# Designing a minibinder against ribonuclease VapC

The target is ribonuclease VapC from Thermus: MSLTALDTGFFVRLLQGDGRAVDRWRALVEGEGEGVVSGLSLVELLRLSLKGAIGRKDAELLLDAIPAVCRVVWLDWTVGERSARLSHGLALPLVDALVLATALEAGAEELWTTDAHLTAYEGRTRVVGL

Starting binder: MSERWEEEEKELKELLTPEQWEAYKKYTEEVAKKRGGKPPPPGFVAMFLPPITGAKVFSSYTEFLKFLREQR

In silico complex, binder last:
């Protein structure tokens, strides 16, 4: 059984109908593996909607769907401390480091992202760039 | 199932053809069995389900609803 971490960019690509994102989402909906999402990604999706970058209806659908299909992990000090160290050590923006720290602390085998900064990570979690 | 999901599902039933509706219900029932009886989100299932969408890809849920309205 696989554990897949998904960030904000994954869900934006899902809304756009990206074939890889759609296939991964359908598999998770069908119970083929487990999804994990940082609570920060929910915050970011809401912010994108408030800025008009994604539609209000689309954001409402995502915010209801993600907790129903995936495990949502909110920031605690364990994730926060790891993210600070990752941000410093890998020269990552803090938001990227928080996403990565969440995936690592959950034990995710993969992290699906659109963020080029994260593709530089080489370790236990394989980063899949969309 | 939330109040919003119930409203979404009722709207889908009105917009989907009978064949599309049967495919949707069959699929969501199978998924719910795997999820301990919890149904999946209606719109985020229907929008990506090939018996409903065919080969079409939508850039938003609004575009998906427009597609459904135009087929009826």
């Amino acid at each position: 059984m696989s554990l897949t971490a998904l960030d904000t960019g994954f869900f934006v690509r899902l809304l756009q109908g990206d074939g890889r994102a759609v296939d991964r989402w359908r598999a998770l909906v069908e119970g083929e593996g487990e999804g994990v999402v940082s609570g920060l990604s929910l915050v970011e999706l809401l912010r994108l909607s408030l800025k008009g970058a994604i539609g209000r209806k689309d954001a409402e659908l995502l915010l209801d769907a993600i907790p129903a299909v995936c495990r949502v992990v909110w920031l605690d000090w364990t994730v926060g401390e790891r993210s600070a160290r990752l941000s410093h050590g890998l020269a990552l923006p803090l938001v990227d480091a928080l996403v990565l720290a969440t995936a690592l602390e959950a034990g995710a085998e993969e992290l699906w992202t659109t963020d080029a900064h994260l593709t530089a990570y080489e370790g236990r979690t394989r980063v899949v760039g969309l | 199932m939330s109040e919003r999901w119930e409203e979404e599902e009722k709207e889908l039933k009105e917009l989907l053809t009978p064949e599309q509706w049967e495919a949707y219900k069959k699929y969501t029932e199978e998924v719910a069995k795997k999820r301990g009886g919890k149904p999946p989100p209606p719109g985020f299932v229907a929008m990506f389900l090939p018996p409903i969408t065919g080969a079409k890809v939508f850039s938003s849920y609004t575009e998906f609803l427009k597609f459904l309205r135009e087929q009826r």

Every structure and every effect on binding described here is computed rather than measured.

## Helix 2 and the loop before helix 4

What happens when the starting binder changes from R to M at position 35?

Prediction: The mutation is harmful. R35, in helix 2, hydrogen bonds to the backbone of target A68. A methionine side chain cannot donate that bond, which may be why the variant cannot be placed reliably on the target. The starting design remains the template.

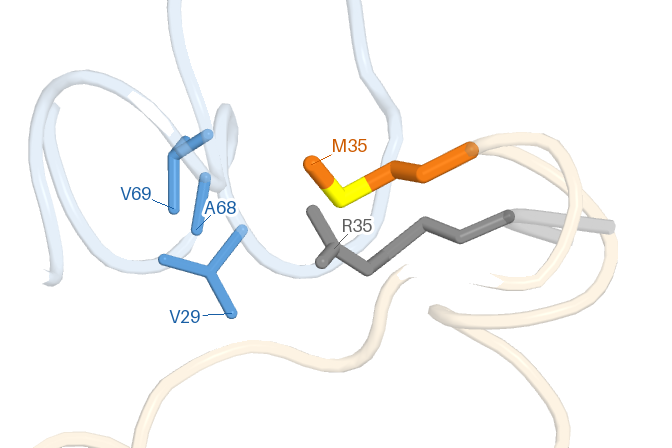
R to M at position 35 near target V29, A68 and V69, with the old side chain gray, the new one orange and target residues blue. Throughout, dashed lines are the polar contacts of just the one model drawn; the text goes by what most predictions agree on, which may be fewer bonds.

How does the binder fare with Y to I at position 27, K to R at 34 and S to Y at 59?

Prediction: The calculation disfavors this variant. Binder Y27 lies against target E30 and hydrogen bonds to it, while K34 and S59 only graze the target. Isoleucine lacks the hydroxyl for that bond, but the new binding mode is uncertain and no single mutation can be blamed.

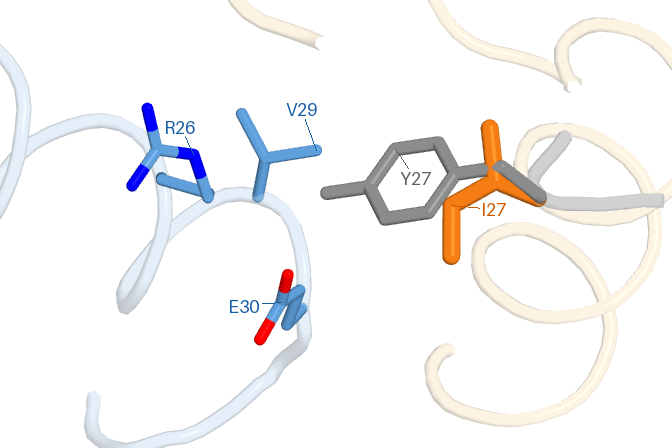
Y to I at position 27, overlaid on the template's pose, with target R26, V29 and E30.

What about R to H at position 35?

Prediction: Histidine is harmful here. The variant has no dependable placement. Although histidine can donate a hydrogen bond, it may be too short to reach the backbone of target A68 as arginine does.

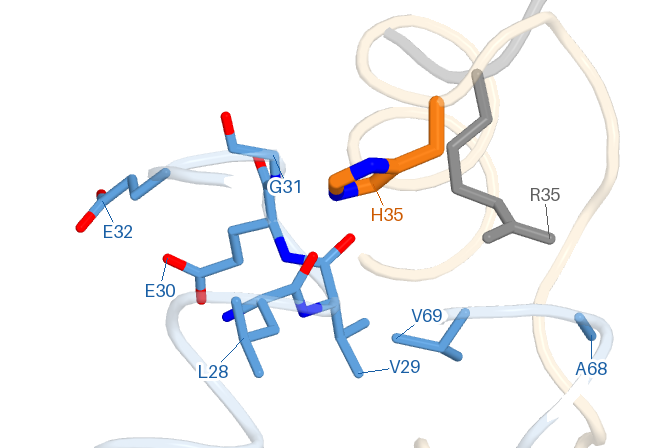
R to H at position 35, overlaid on the template's pose, with target L28 to E32, A68 and V69.

What follows from Y to N at position 27, F to D at 48, F to N at 58 and S to F at 59?

Prediction: The set is disfavored, and its contacts are unresolved. In the template, F48 of helix 3 rests on target L14, V22 and W25. A charged aspartate probably suits that nonpolar patch poorly, and asparagine may not reach target E30 as binder Y27 does.

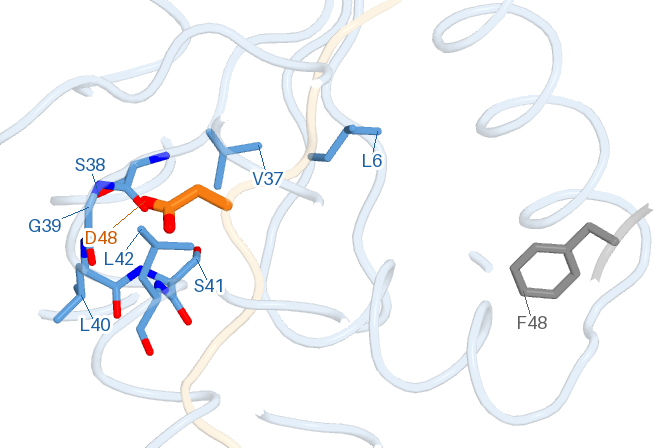
F to D at position 48, overlaid on the template's pose, with target L6 and V37 to L42.

Does S to M at position 59 make a difference alone?

Prediction: It is harmful. Binder S59 sits in a loop and only brushes target L15 and Q16, yet the variant loses a well-defined binding mode. Such faint contacts do not explain the result.

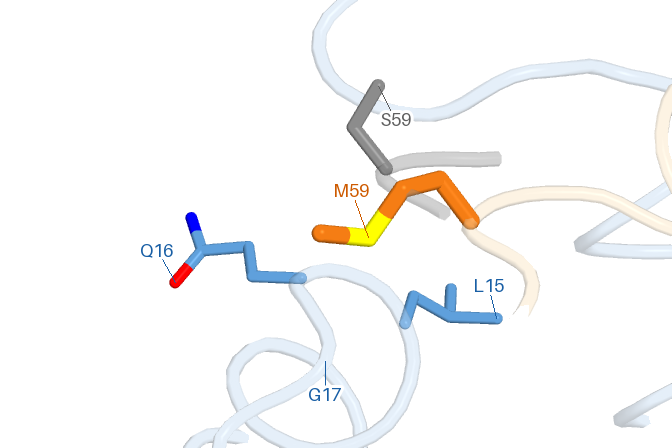
S to M at position 59 beside target L15, Q16 and G17.

## Helices 1 and 3

How do R to H at position 4, W to S at 5, V to D at 31 and F to D at 48 act together?

Prediction: They are disfavored by the calculation, which gives no trustworthy complex. In the template, R4 forms a salt bridge with target D64, W5 covers target A68, and V31 meets target V29 and E30. The mutations plausibly remove charge pairing and nonpolar contact, including that of F48, while bringing an acid close to target E30.

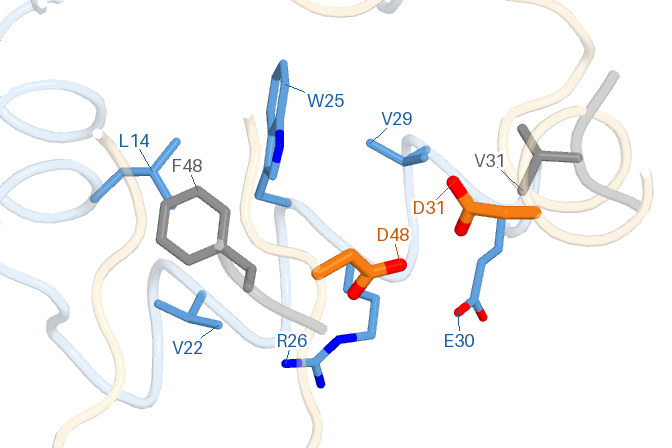
F to D at position 48 and V to D at 31, overlaid on the template's pose, with target V22, W25, V29 and E30.

What does R to Y at position 4 do by itself?

Prediction: This mutation is harmful, and the binder's placement becomes uncertain. Neutral tyrosine cannot replace the salt bridge to target D64, suggesting that positive charge matters on this face of helix 1.

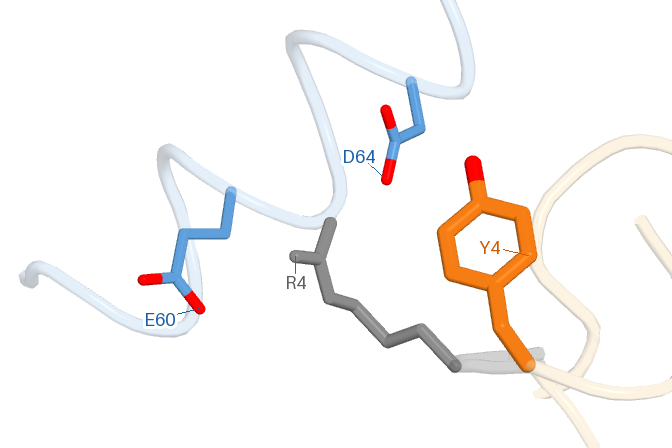
R to Y at position 4 near target E60 and D64.

What is the effect of Y to F at position 27, F to Y at 44, F to L at 48 and S to E at 59?

Prediction: The variant is disfavored, with no clear docking arrangement. Binder F44 nestles among target L14, L15, W25, L61, L62 and A65, where an added hydroxyl may be costly to bury. Losing the hydroxyl at position 27 or the ring at 48 could also contribute.

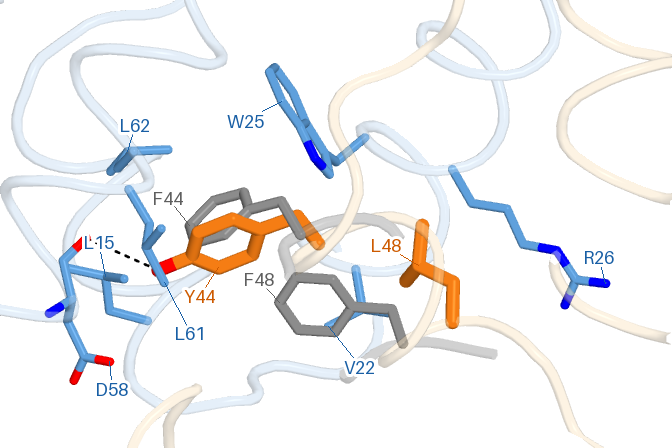
F to Y at position 44 and F to L at 48, with target L15, V22, W25, L61 and L62.

## Along the target helix from K57 to A68

How does the loop respond to S to P at position 60?

Prediction: Proline is helpful, and this variant becomes the template. Serine scarcely reaches target L15 and D58, whereas the proline ring sits against D58. Proline restricts the backbone and may steady the loop: binder S59 now hydrogen bonds to the backbone of target L14, and binder V57 meets target V22. Binder E11 also gains a salt bridge with target K57, although F44 and F48 both lose contact with target L14.

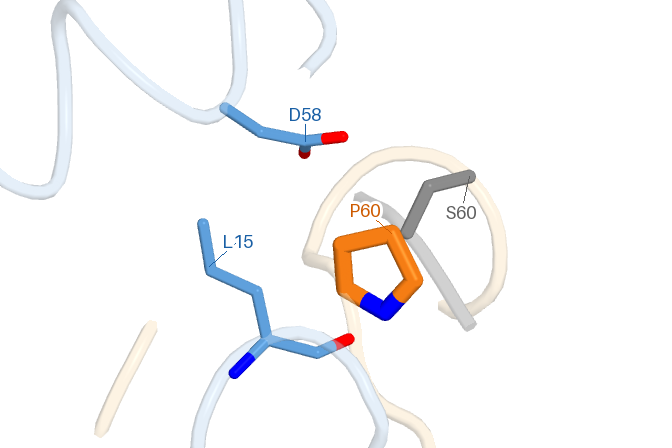
S to P at position 60 beside target L15 and D58.

What comes of E to K at position 3, W to Y at 5, P to S at 60 and T to S at 62?

Prediction: The calculation strongly disfavors the combination and cannot settle on a complex. Binder P60 and T62 both lean on target D58 in the template, W5 lies on target A68, and E3 has no steady partner. Undoing the proline probably contributes, though its share is not isolated.

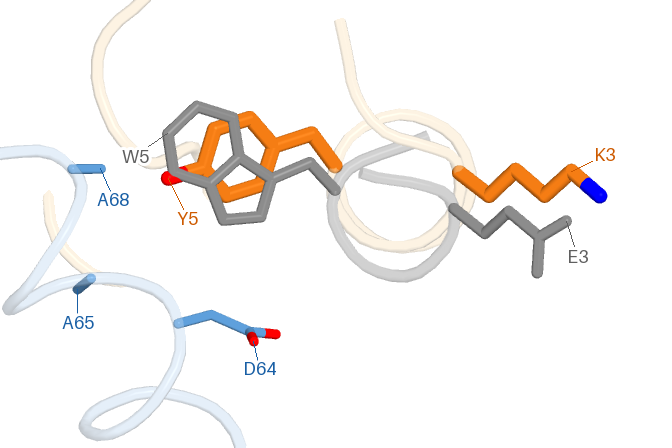
W to Y at position 5 and E to K at 3, with target D64, A65 and A68.

What if the template takes E to R at position 8, K to R at 38 and V to P at 57?

Prediction: The variant is favored, and all three mutations carry forward. Binder R8 keeps the glutamate's contact with target L61, adding a salt bridge to target D64 and a hydrogen bond to the backbone of target E60. Replacing an acid with a base beside this acidic patch is a likely reason. Binder R38 only skims target A68, and P57 touches target V22 as valine does.

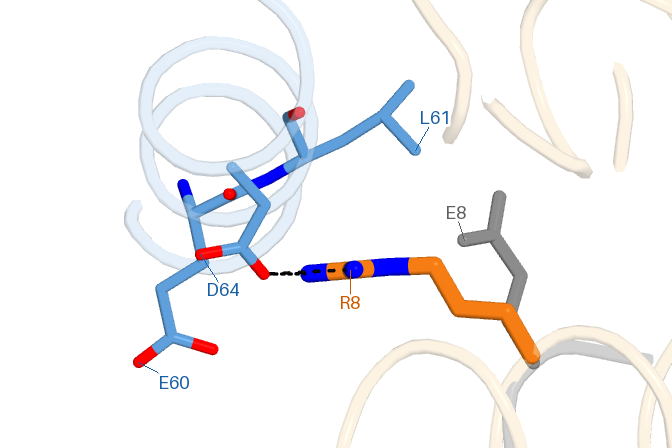
E to R at position 8 with target E60, L61 and D64.

## The nonpolar patch around target W25

How does F to M at position 44 compare with the template?

Prediction: It is harmful. The phenylalanine ring spans target L14, W25, V29, L61, L62 and A65, while methionine retains only W25 and L61. Binder F48 also loses target W25, so thinner coverage of the patch may explain the result in this template.

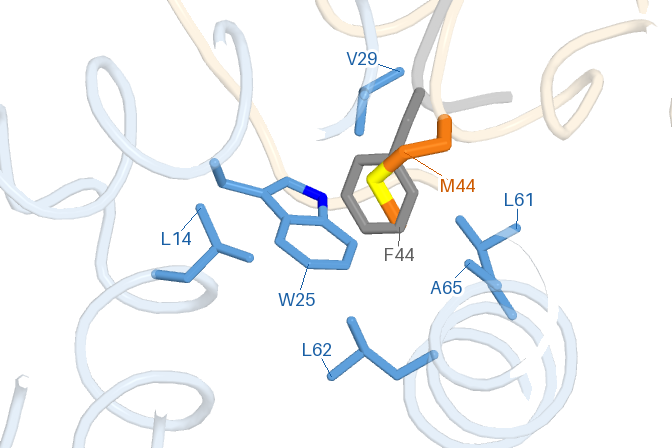
F to M at position 44 among target L14, W25, V29, L61, L62 and A65.

And F to M at position 44 together with V to W at 45 and F to E at 48?

Prediction: This is very harmful, and no reliable interface emerges. Both phenylalanines that cover target W25 and V29 are gone, one replaced by a charge. Tryptophan also adds bulk where binder V45 only just meets target V29. Any of these could contribute.

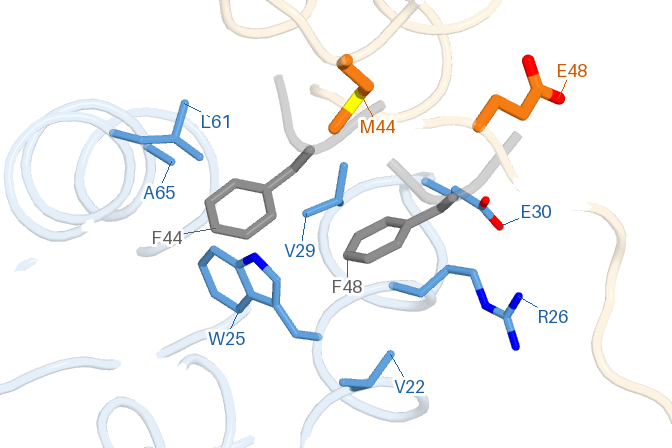
F to M at position 44 and F to E at 48, overlaid on the template's pose, with target W25, R26, V29 and L61.

Where do R to Y at position 8, G to S at 43, F to H at 44 and P to S at 57 lead?

Prediction: The calculation disfavors them. Binder Y8 and S43 both touch target L61, but the salt bridge from position 8 to target D64 disappears. Binder H44 hydrogen bonds to target W25 while giving up target L14, L61 and L62, and S57 hardly reaches target V22. The new contacts apparently do not repay the lost charge pairing and nonpolar burial.

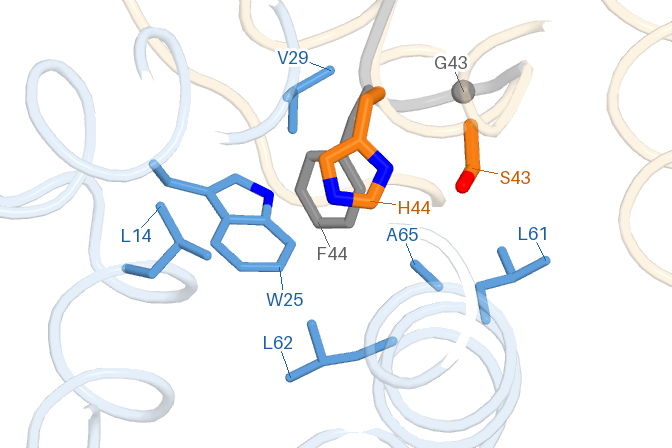
F to H at position 44 and G to S at 43, with target W25, V29, L61 and A65.

What results from K to R at position 34, P to V at 40 and F to M at 44?

Prediction: Together they are helpful and give the next template. Binder V40 settles on target V29, which proline only grazes, and M44 contacts target W25, V29, L61 and A65. Binder P41 shifts from target V69 to L61 and D64, while R34 stays at the edge of target E30. Since methionine alone is disfavored, the gain appears to depend on its companions, perhaps through a reshaped loop before helix 3.

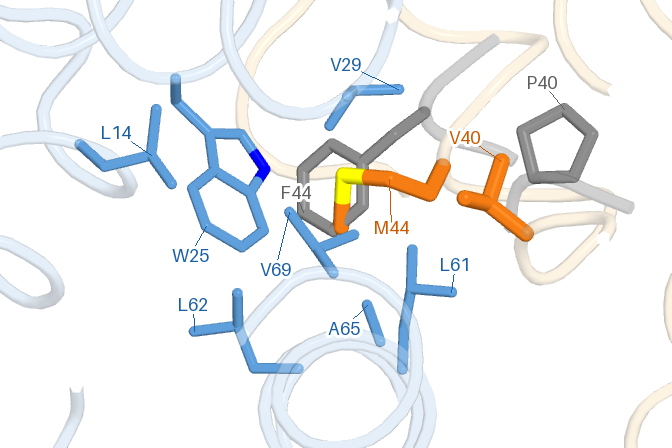
F to M at position 44 and P to V at 40, with target W25, V29, L61, A65 and V69.

How does M to Y at position 44 fare in this setting?

Prediction: Tyrosine is strongly disfavored. It keeps all of methionine's partners and adds target L62, so the contacts alone do not account for the drop. Burying a hydroxyl or fitting a rigid ring here may be costly.

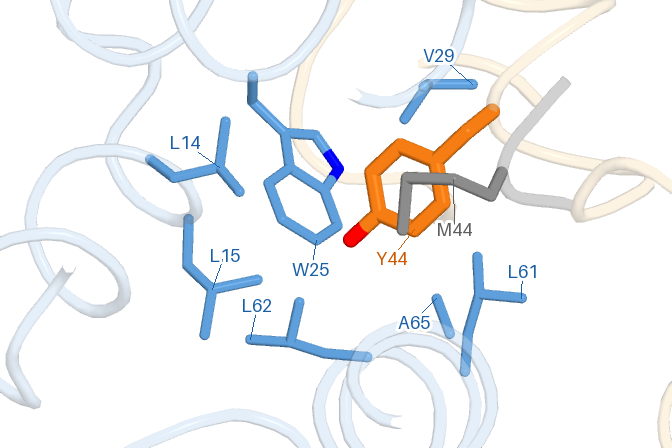
M to Y at position 44 among target W25, V29, L61, L62 and A65.

## The charged rim

What happens with W to D at position 5, P to E at 51, T to S at 62 and R to Q at 72?

Prediction: The calculation favors this variant, which becomes the template. Binder E51 forms a salt bridge with target R26, where proline has no steady contact. Binder S62 keeps threonine's hydrogen bonds to target D58 but not its packing, and position 72 still has no lasting partner. Elsewhere, binder R34 pairs with target E32 and R35 bonds to the backbone of target L28, while V40 leaves target V29. The added polar contacts may outweigh that loss and the likely repulsion between binder D5 and target D64.

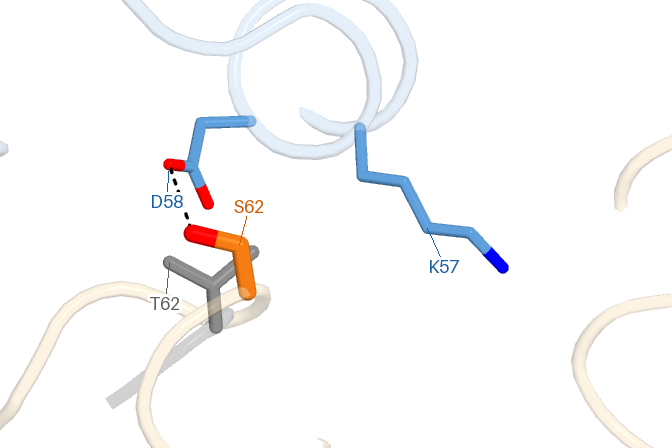
T to S at position 62 beside target K57 and D58.

What do R to P at position 4, Y to F at 27, R to V at 35 and F to W at 48 bring?

Prediction: They are very harmful, leaving the binding mode undetermined. The new side chains cannot supply the salt bridge to target D64, or the hydrogen bonds to target E30 and the backbone of target L28 and A68. Tryptophan may also crowd target W25, but these effects cannot be separated.

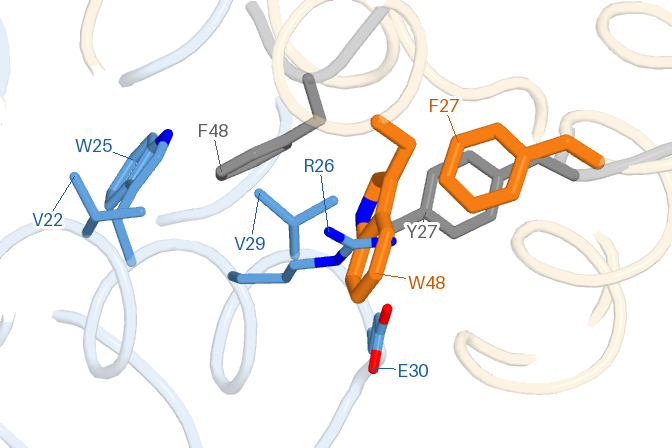
F to W at position 48 and Y to F at 27, overlaid on the template's pose, with target W25, R26, V29 and E30.

## What this surface of VapC wants

The best design carries D5, R8, R34, R38, V40, M44, E51, P57, P60, S62 and Q72. The calculation strongly favors it over the start and models its interface with confidence.

Final binder: MSERDEEREKELKELLTPEQWEAYKKYTEEVAKRRGGRPVPPGMVAMFLPEITGAKPFSPYSEFLKFLREQQ

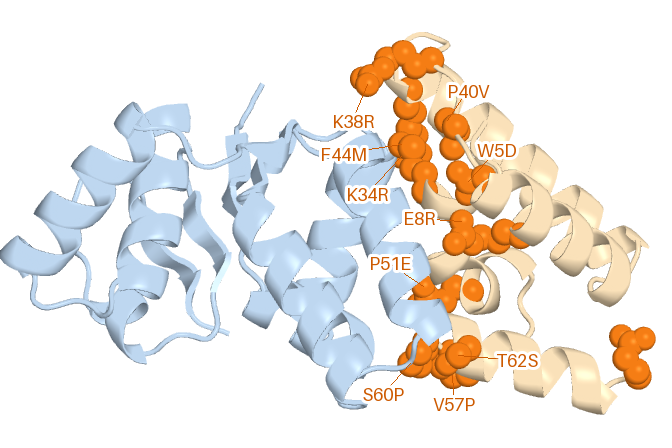
The final complex, with the target pale blue, the binder pale orange and side chains that differ from the start as orange spheres.

The predictions favor a nonpolar center, with binder M44, A46, M47 and F48 covering the patch around target W25, V29 and L61. Position 44 suits phenylalanine or methionine, depending on its surroundings. Every variant replacing F48 is disfavored, though each also carries other mutations.

Around that center, they favor complementary charges: binder R4 and R8 toward target D64, E11 toward target K57, R34 toward target E30 and E32, and E51 toward target R26. They also favor keeping the hydrogen bonding side chains of binder Y27 and R35, and placing proline at position 60 near target D58.

The predictions argue against polar or charged groups at binder positions 44 and 48, methionine at 59, and giving up the arginines at 4 and 35.